# Reading an antibody interface on ribosome-binding factor A

A tryptophan lies on the β-sheet of ribosome-binding factor A from *Thioalkalivibrio sulfidiphilus*, with a lysine and a glutamate nearby. This sheet, with its flanking helices and an acidic loop, is the site for an antibody Fv. All structures and effects described here are computed from models of the interface, not measured.

Target sequence: MPRDFSRTERVGDQIQRELAELIRMELKDPRVGMVTLAGVEVSRDLAHAKVWFTVLGSEQQIADTTEGLQRAAGFLRRELGRRMRLRTVPHLHFQYDDTQEKGARLSALIDKAVAEDRAQHPDDDEDRS

Starting Fv: VH: QVELVQSGAEVKKPGESLKISCKGSGYSFTIHEIGWVRQAPGKGLEWMGEISPSSGFTEYSPSFQGQVTISADKSISTAYLQWSSLKASDTAMYYCARIKEPRGALDYWGQGTLVTVSS VL: DIALTQPASVSGSPGQSITISCTGTSSDVGRYNYVSWYQQHPGKAPKLMIYEVSKRPSGVSNRFSGSKSGNTASLTISGLQAEDEADYYCSSYDSSLKAYVFGGGTKLTVL

The two are predicted to dock like this:
């Protein structure tokens, strides 16, 4: 596993953790489905964060979730700033990523037989969902 | 059913502005990014940049940063590629393409827009 | 400025198998499992043939296969047919550039 974390990667990882909780706890839009964040990539100047997410559902439900998250981006950015105490909080840009949905479907079929989970914190190499 | 339809061919002079379009249909436009690819006559494919239509966020290849503007109007499912001042070296075929998933393949391509810039 | 390296041309006879290589770096081909291959006939838009290194879109013949080892990806076309005569491009996302990169293209001639 390549192991060199830049500052933007570390900030991105923290944003992912805090943002996941904010979406779960604070976002009340019924059109926004059950979102899982797939990754966060922060620009070098820390001005922008690309946030990939998955959600199960029809194409229309995915589109509704994308729009709901993007409409909430300003609110989420403000709450993120309060939690992280950052001088500059990145603008959030949400993008659907079906890669984790495909993996989650296969894992769910396997997990029906088993009942399940995964490690979040290896020490050194590979990204995970 | 997924289709990307581009605006027609353009013949321009150096210094003129131009905006070409790419209209998506057959899918929900905001759930996929759109990329732009250049192909100079007789040459290979070059990545220009991409846009996330939901947010309007763009990312450019270093070679094209500051050279073009990528934008989108999600209310009409359309992405745009724009020059403020064309050069003869901008003569090329320009394709839009849908990004299947982040960092992933370009699964549907427009038919291309030929831009000819000559003095 | 960075392009993936492909041979300029390859050729084969009908029924043979050919392989086209695509060599990148540890920041692109070697970093992600998102290598894709495109076929382009003269005057036409490119068409996706392989995605995620080895997956075929619906409607693409199982004669097309892809693989990767280290920083080099490969497209193999078995049972070569005249209609396979085209230009072939590989592509990958590069983490250093934060952009896609294409190979220079390979002209396949079917003899």
């Amino acid at each position: 596993m390549p192991r060199d974390f830049s500052r933007t990667e570390r900030v991105g990882d923290q944003i992912q953790r805090e943002l996941a909780e904010l979406i779960r706890m604070e976002l009340k839009d019924p059109r926004v489905g059950m979102v899982t964040l797939a990754g966060v990539e922060v620009s070098r100047d820390l001005a922008h964060a690309k946030v990939w997410f998955t959600v199960l559902g029809s194409e229309q439900q995915i589109a509704d979730t994308t729009e709901g998250l993007q409409r909430a981006a300003g609110f989420l950015r403000r709450e993120l700033g309060r939690r992280m105490r950052l001088r500059t909080v990145p603008h959030l840009h949400f993008q659907y990523d079906d890669t984790q949905e495909k993996g989650a479907r296969l894992s769910a079929l396997i997990d029906k037989a088993v009942a399940e989970d995964r490690a979040q914190h290896p020490d050194d190499d590979e990204d995970r969902s | 059913q997924v289709e990307l339809v581009q605006s027609g061919a353009e013949v321009k002079k150096p210094g003129e502005s131009l905006k070409i379009s790419c209209k998506g249909s057959g899918y929900s436009f905001t759930i996929h990014e759109i990329g732009w690819v250049r192909q100079a006559p007789g040459k290979g494919l070059e990545w220009m940049g991409e846009i996330s239509p939901s947010s309007g966020f763009t990312e450019y290849s270093p070679s094209f940063q500051g050279q073009v503007t990528i934008s989108a109007d999600k209310s009409i499912s359309t992405a745009y590629l724009q020059w403020s001042s064309l050069k003869a070296s901008d003569t090329a075929m320009y394709y839009c393409a849908r990004i299947k998933e982040p960092r992933g393949a370009l699964d549907y391509w427009g038919q291309g827009t030929l831009v000819t810039v000559s003095s | 400025d960075i392009a993936l390296t492909q041979p300029a041309s390859v050729s084969g006879s009908p029924g043979q198998s050919i392989t086209i290589s695509c060599t990148g770096t540890s920041s692109d081909v070697g970093r992600y499992n998102y290598v894709s291959w495109y076929q382009q006939h003269p005057g036409k838009a490119p068409k996706l043939m392989i995605y995620e290194v080895s997956k075929r879109p619906s409607g693409v013949s199982n004669r097309f296969s892809g693989s990767k080892s280290g920083n080099t990806a490969s497209l193999t076309i078995s049972g070569l047919q005249a209609e396979d005569e085209a230009d072939y491009y590989c592509s990958s996302y590069d983490s250093s550039l934060k952009a896609y990169v294409f190979g220079g293209g390979t002209k396949l001639t079917v003899l």

Binder residues are marked VH or VL and numbered sequentially along each chain. Each candidate is made from, and compared with, the template: the best design so far.

## The VH loops across the sheet

The first candidate carries VH Glu50→Met, and its predicted affinity is much lower. In the template, this CDR-H2 glutamate forms a salt bridge with target Lys50. Methionine has no charge to offer, and the candidate cannot be placed reliably on the target. Loss of the ion pair is a plausible cause.

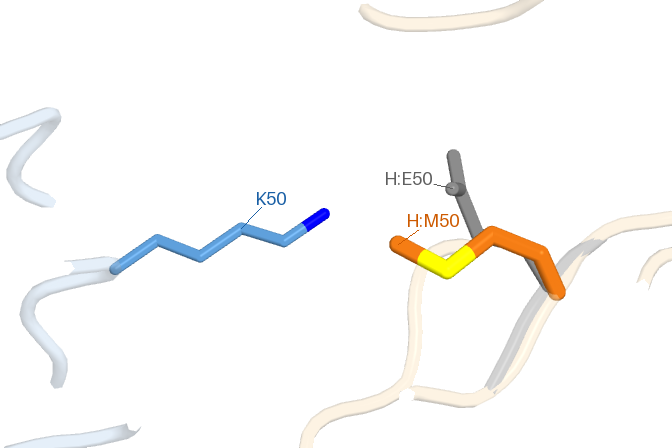
VH Glu50→Met is overlaid on the template's pose near target Lys50, with the old side chain gray, the new one orange and the target blue. Dashes in these pictures mark polar contacts in a single prediction; the text goes by what most predictions agree on, which may be fewer bonds.

VH Ser52→Arg is predicted to impair binding severely. The CDR-H2 serine hydrogen-bonds to target Gln95, whereas the arginine model is too uncertain to show contacts. One possible reason is that the edit brings a positive charge close to target Lys50.

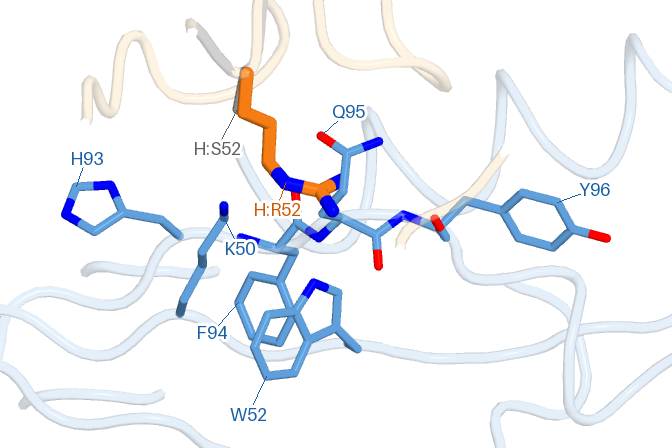
VH Ser52→Arg is laid onto the template's pose among target Lys50, Trp52, His93 and Gln95.

Combining VH Thr30→Ile with VH Pro102→Met gives much lower predicted affinity. The CDR-H1 threonine only grazes target Ala63, Thr66 and Gln95, while the CDR-H3 proline rests against target Trp52 and Asp97. No dependable binding arrangement emerges, and this candidate alone cannot tell us whether one edit or the pairing is responsible.

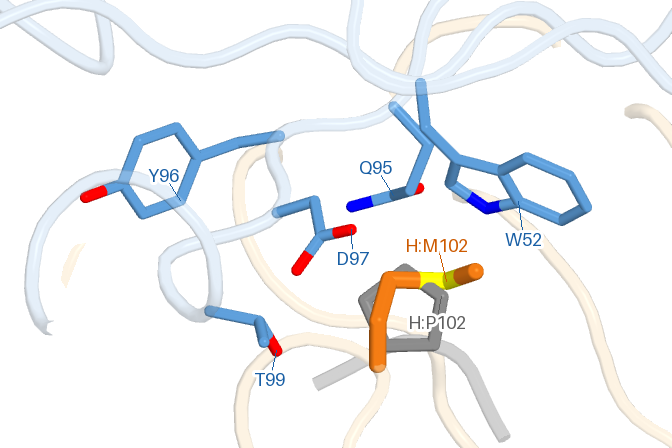
VH Pro102→Met is overlaid on the template's pose near target Trp52 and Asp97.

With VH Phe57→His, predicted affinity is far lower. This CDR-H2 phenylalanine lies against target His48, Lys50 and His93. Histidine keeps a flat ring but is smaller and more polar, so it may cover that patch less well. Its own contacts remain unresolved.

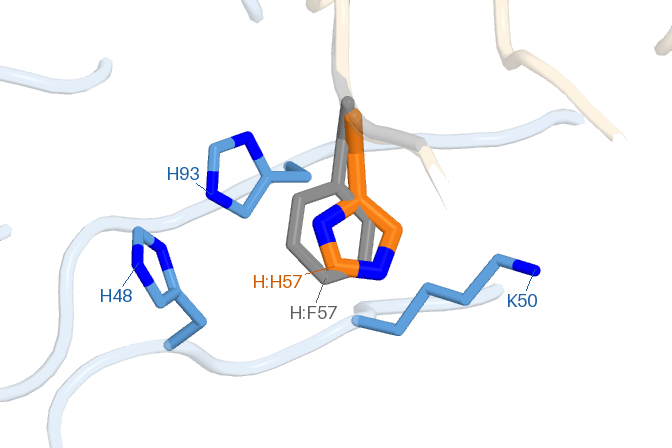
VH Phe57→His is shown in the template's pose with target His48, Lys50 and His93.

The pair VH Tyr27→Trp and VH Arg103→Thr is predicted to impair binding greatly. The CDR-H1 tyrosine merely brushes target Glu59, but the CDR-H3 arginine forms a salt bridge with target Glu41 and leans on target Trp52. The arginine has more to lose, although the candidate's placement is uncertain and the two edits cannot be separated.

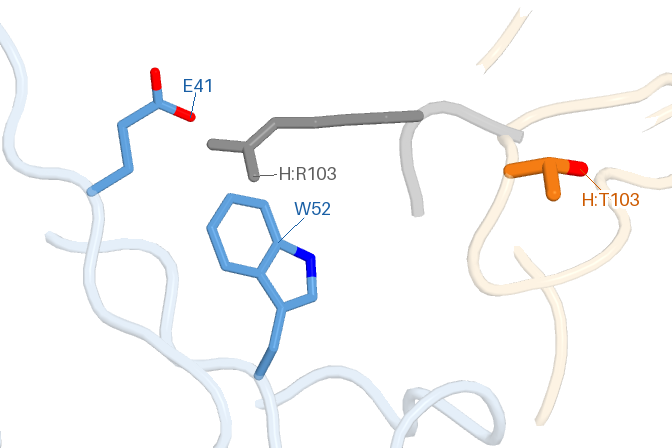
VH Arg103→Thr is superimposed on the template's pose beside target Glu41 and Trp52.

VH Glu33→Ala gives higher predicted affinity. The CDR-H1 glutamate pairs with target Lys50 and contacts target Gln95, while alanine keeps only a light touch on Gln95. Elsewhere, VL Tyr34 loses its hydrogen bond to target Thr99, and a close approach of like charges between VH Glu59 and target Glu41 disappears.

Why might giving up a salt bridge help? VH Glu50 and VH Glu59 already pair with the same lysine, so a third carboxylate may cost more in repulsion and lost hydration than it returns. This candidate becomes the template, carrying VH Ala33 forward.

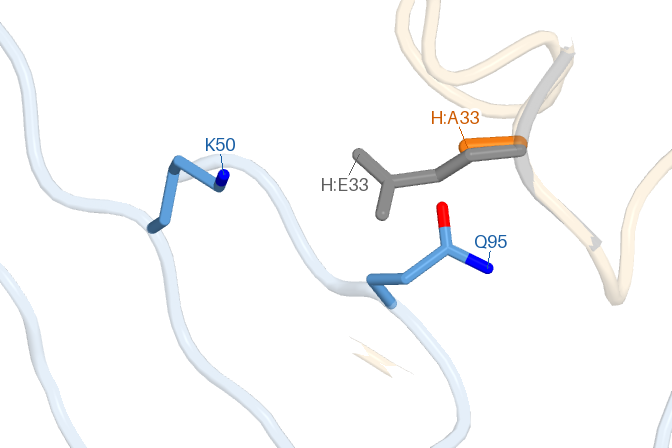
VH Glu33→Ala is shown with target Lys50 and Gln95.

## The target's acidic patches

VL Tyr93→His leaves predicted affinity about the same. The CDR-L3 tyrosine just reaches target Glu41, and histidine makes no consistent contact. VH Glu59 also comes close to target Glu41 again. Little seems to depend on the tyrosine in this template, and the edit is not kept.

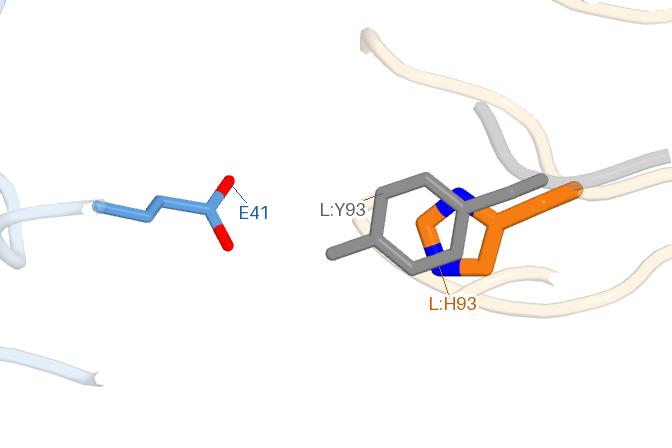
VL Tyr93→His is shown beside target Glu41.

For VH Glu101→Pro, predicted binding is essentially unchanged. The CDR-H3 glutamate hydrogen-bonds to target Thr99 but sits near the negative charge of target Asp98. Proline instead nestles against target Tyr96, Asp97 and Asp98. New packing and relief of repulsion may roughly offset the lost hydrogen bond. The template retains glutamate.

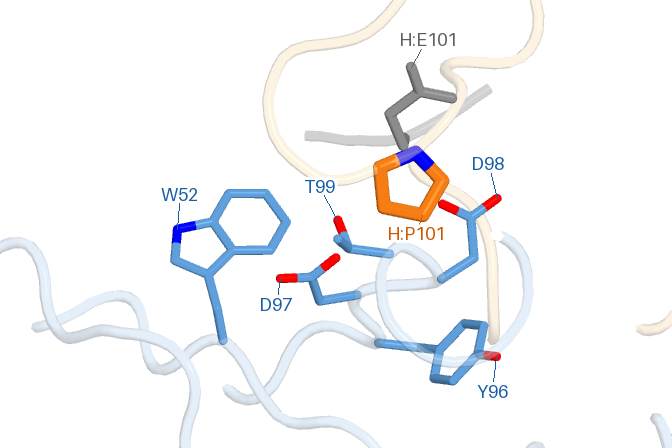
VH Glu101→Pro is shown alongside target Tyr96, Asp97, Asp98 and Thr99.

## Around target Lys50 and Trp52

Predicted affinity is much lower with VH Phe57→Gln. The ring that covers target His48, Lys50 and His93 gives way to a flexible, polar amide, and the modelled complex becomes unreliable. As with histidine, the loss of nonpolar surface is a likely explanation.

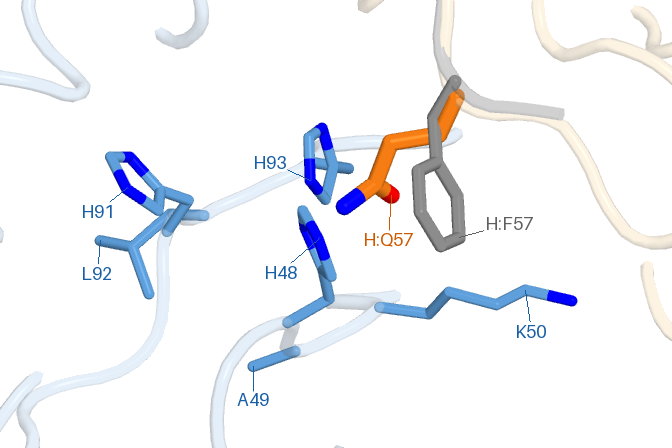
VH Phe57→Gln is overlaid on the template's pose near target His48, Lys50 and His93.

VH Phe57→Arg is predicted to impair binding sharply. Arginine is long enough to reach the same three target residues, but it would put a positive charge beside target Lys50, and no trustworthy contacts can be assigned. Three different polar replacements now suggest that this patch prefers a hydrophobic ring.

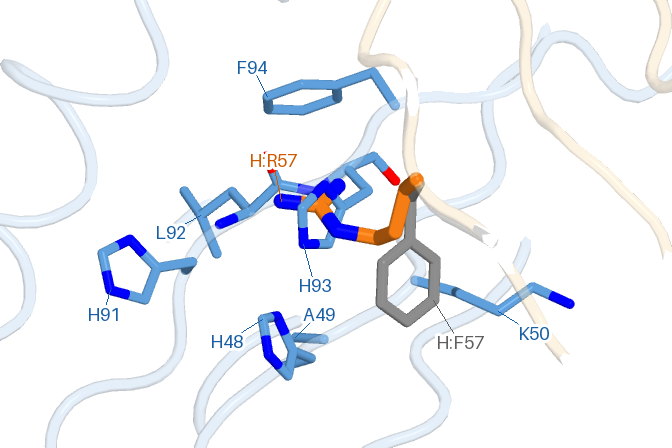
VH Phe57→Arg is laid onto the template's pose by target His48, Lys50 and His93.

Together, VH Glu50→Asp and VL Tyr34→Ser make predicted affinity far lower. The glutamate bridges to target Lys50, while the CDR-L1 tyrosine has no stable target contact in this template. Aspartate keeps the charge but is one carbon shorter, so it may reach the lysine poorly. Removing the tyrosine could also disturb the antibody's own loops, and the poorly defined complex cannot distinguish these explanations.

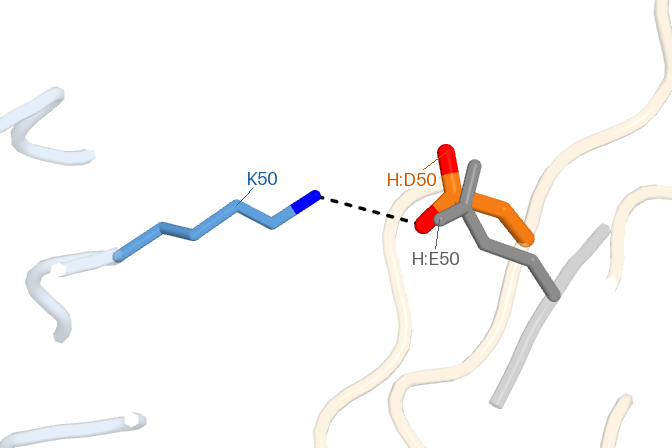
VH Glu50→Asp is shown with target Lys50.

The candidate with VH Arg103→Asn has much lower predicted affinity. Arginine supplies both a charge for target Glu41 and a long side chain to lie against target Trp52. Short, neutral asparagine probably does neither job, though its position is uncertain. This single edit supports the suspicion that replacing the arginine with threonine also contributes to that earlier loss.

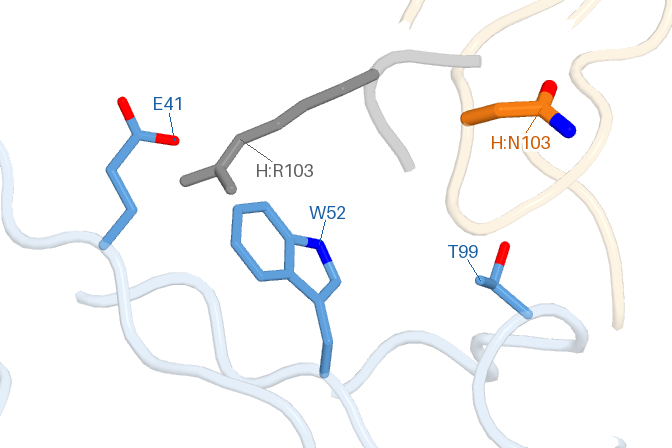
VH Arg103→Asn is superimposed on the template's pose near target Glu41, Trp52 and Thr99.

VH Ser52→Phe is predicted to improve binding. The serine's hydrogen bond to target Gln95 is exchanged for ring packing across target Lys50, His93 and Gln95. VL Tyr93 gains a hydrogen bond to target Glu41, although VH Glu59 again approaches that acid.

A large side chain can evidently fit here, which suggests that arginine's difficulty lies in its charge or shape. The comparison is imperfect, because the arginine candidate still has VH Glu33. VH Phe52 joins VH Ala33 in the template.

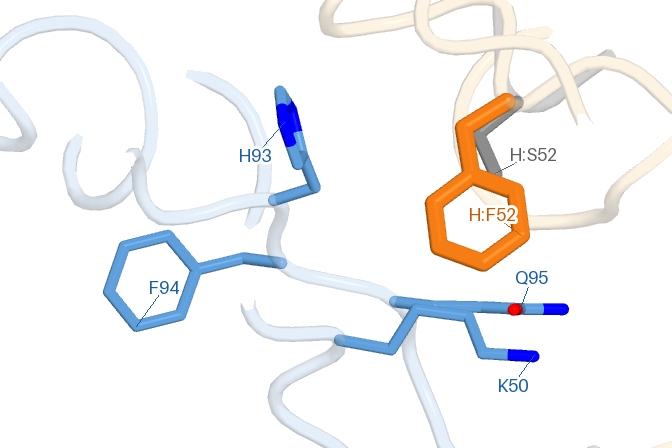
VH Ser52→Phe is shown with target Lys50, His93, Phe94 and Gln95.

## The flanking helix and the sheet's edge

With VH Ser28→Thr and VH Pro102→Met, predicted affinity is higher. In CDR-H1, threonine preserves the serine's packing and backbone hydrogen bond with Glu59 on the target helix. It adds another hydrogen bond to that residue and a contact with target Ala63. In CDR-H3, where proline meets target Trp52 and Asp97, methionine stretches across target Gly39, Val40, Glu41 and Trp52 and makes a backbone hydrogen bond to Asp97. Unlike proline, it has a flexible side chain and a backbone NH able to donate such a bond.

Neighbouring contacts shift too. VH His32 settles against target Tyr96, VH Ala33 against target Gln95, and VH Phe52 against target Trp52. VH Arg103 leaves that tryptophan, and VH Glu59 no longer crowds target Glu41.

Both edits are kept, and neither can take sole credit. The same methionine accompanies a large predicted loss when paired with VH Thr30→Ile in the starting design, so the partner edit or the surrounding sequence appears to matter.

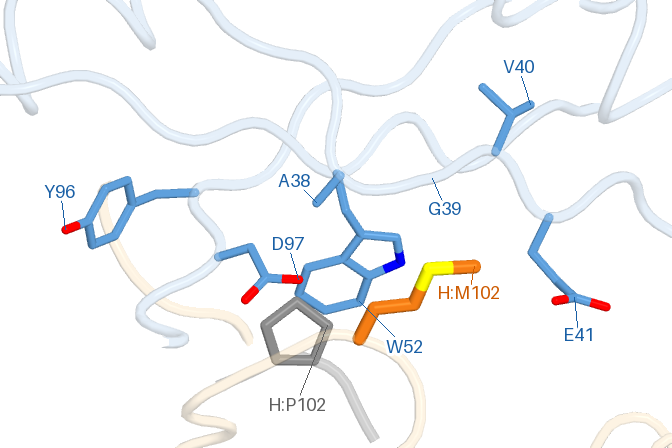
VH Pro102→Met is shown with target Gly39, Val40, Glu41, Trp52 and Asp97.

## The whole interface

The best design overall carries VH Ser28→Thr, Glu33→Ala, Ser52→Phe and Pro102→Met, with VL unchanged. Its predicted affinity is much higher than that of the starting design, and its interface is modelled with confidence.

Final Fv: VH: QVELVQSGAEVKKPGESLKISCKGSGYTFTIHAIGWVRQAPGKGLEWMGEIFPSSGFTEYSPSFQGQVTISADKSISTAYLQWSSLKASDTAMYYCARIKEMRGALDYWGQGTLVTVSS VL: DIALTQPASVSGSPGQSITISCTGTSSDVGRYNYVSWYQQHPGKAPKLMIYEVSKRPSGVSNRFSGSKSGNTASLTISGLQAEDEADYYCSSYDSSLKAYVFGGGTKLTVL

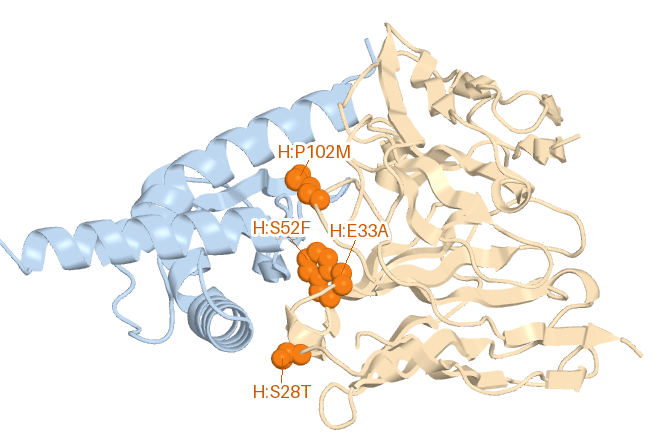
The final complex shows the target in pale blue and the binder in pale orange, with side chains that differ from the start as orange spheres.

The predictions favor nonpolar cover over the target's sheet. VH positions 52 and 57 suit phenylalanine rings around target Lys50 and His93. Methionine at VH 102, lying across target Trp52, is favored in combination with threonine at VH 28 against the helix.

They also favor well-placed charges: glutamate at VH 50 for target Lys50 and arginine at VH 103 for target Glu41, with small, neutral alanine at VH 33. VL 93 and VH 101 each tolerate the one replacement tried. The models argue against polar replacements at VH 57, arginine at VH 52, shortening or neutralizing the salt-bridge partners at VH 50 and 103, and crowding a third acid around the target's lysine.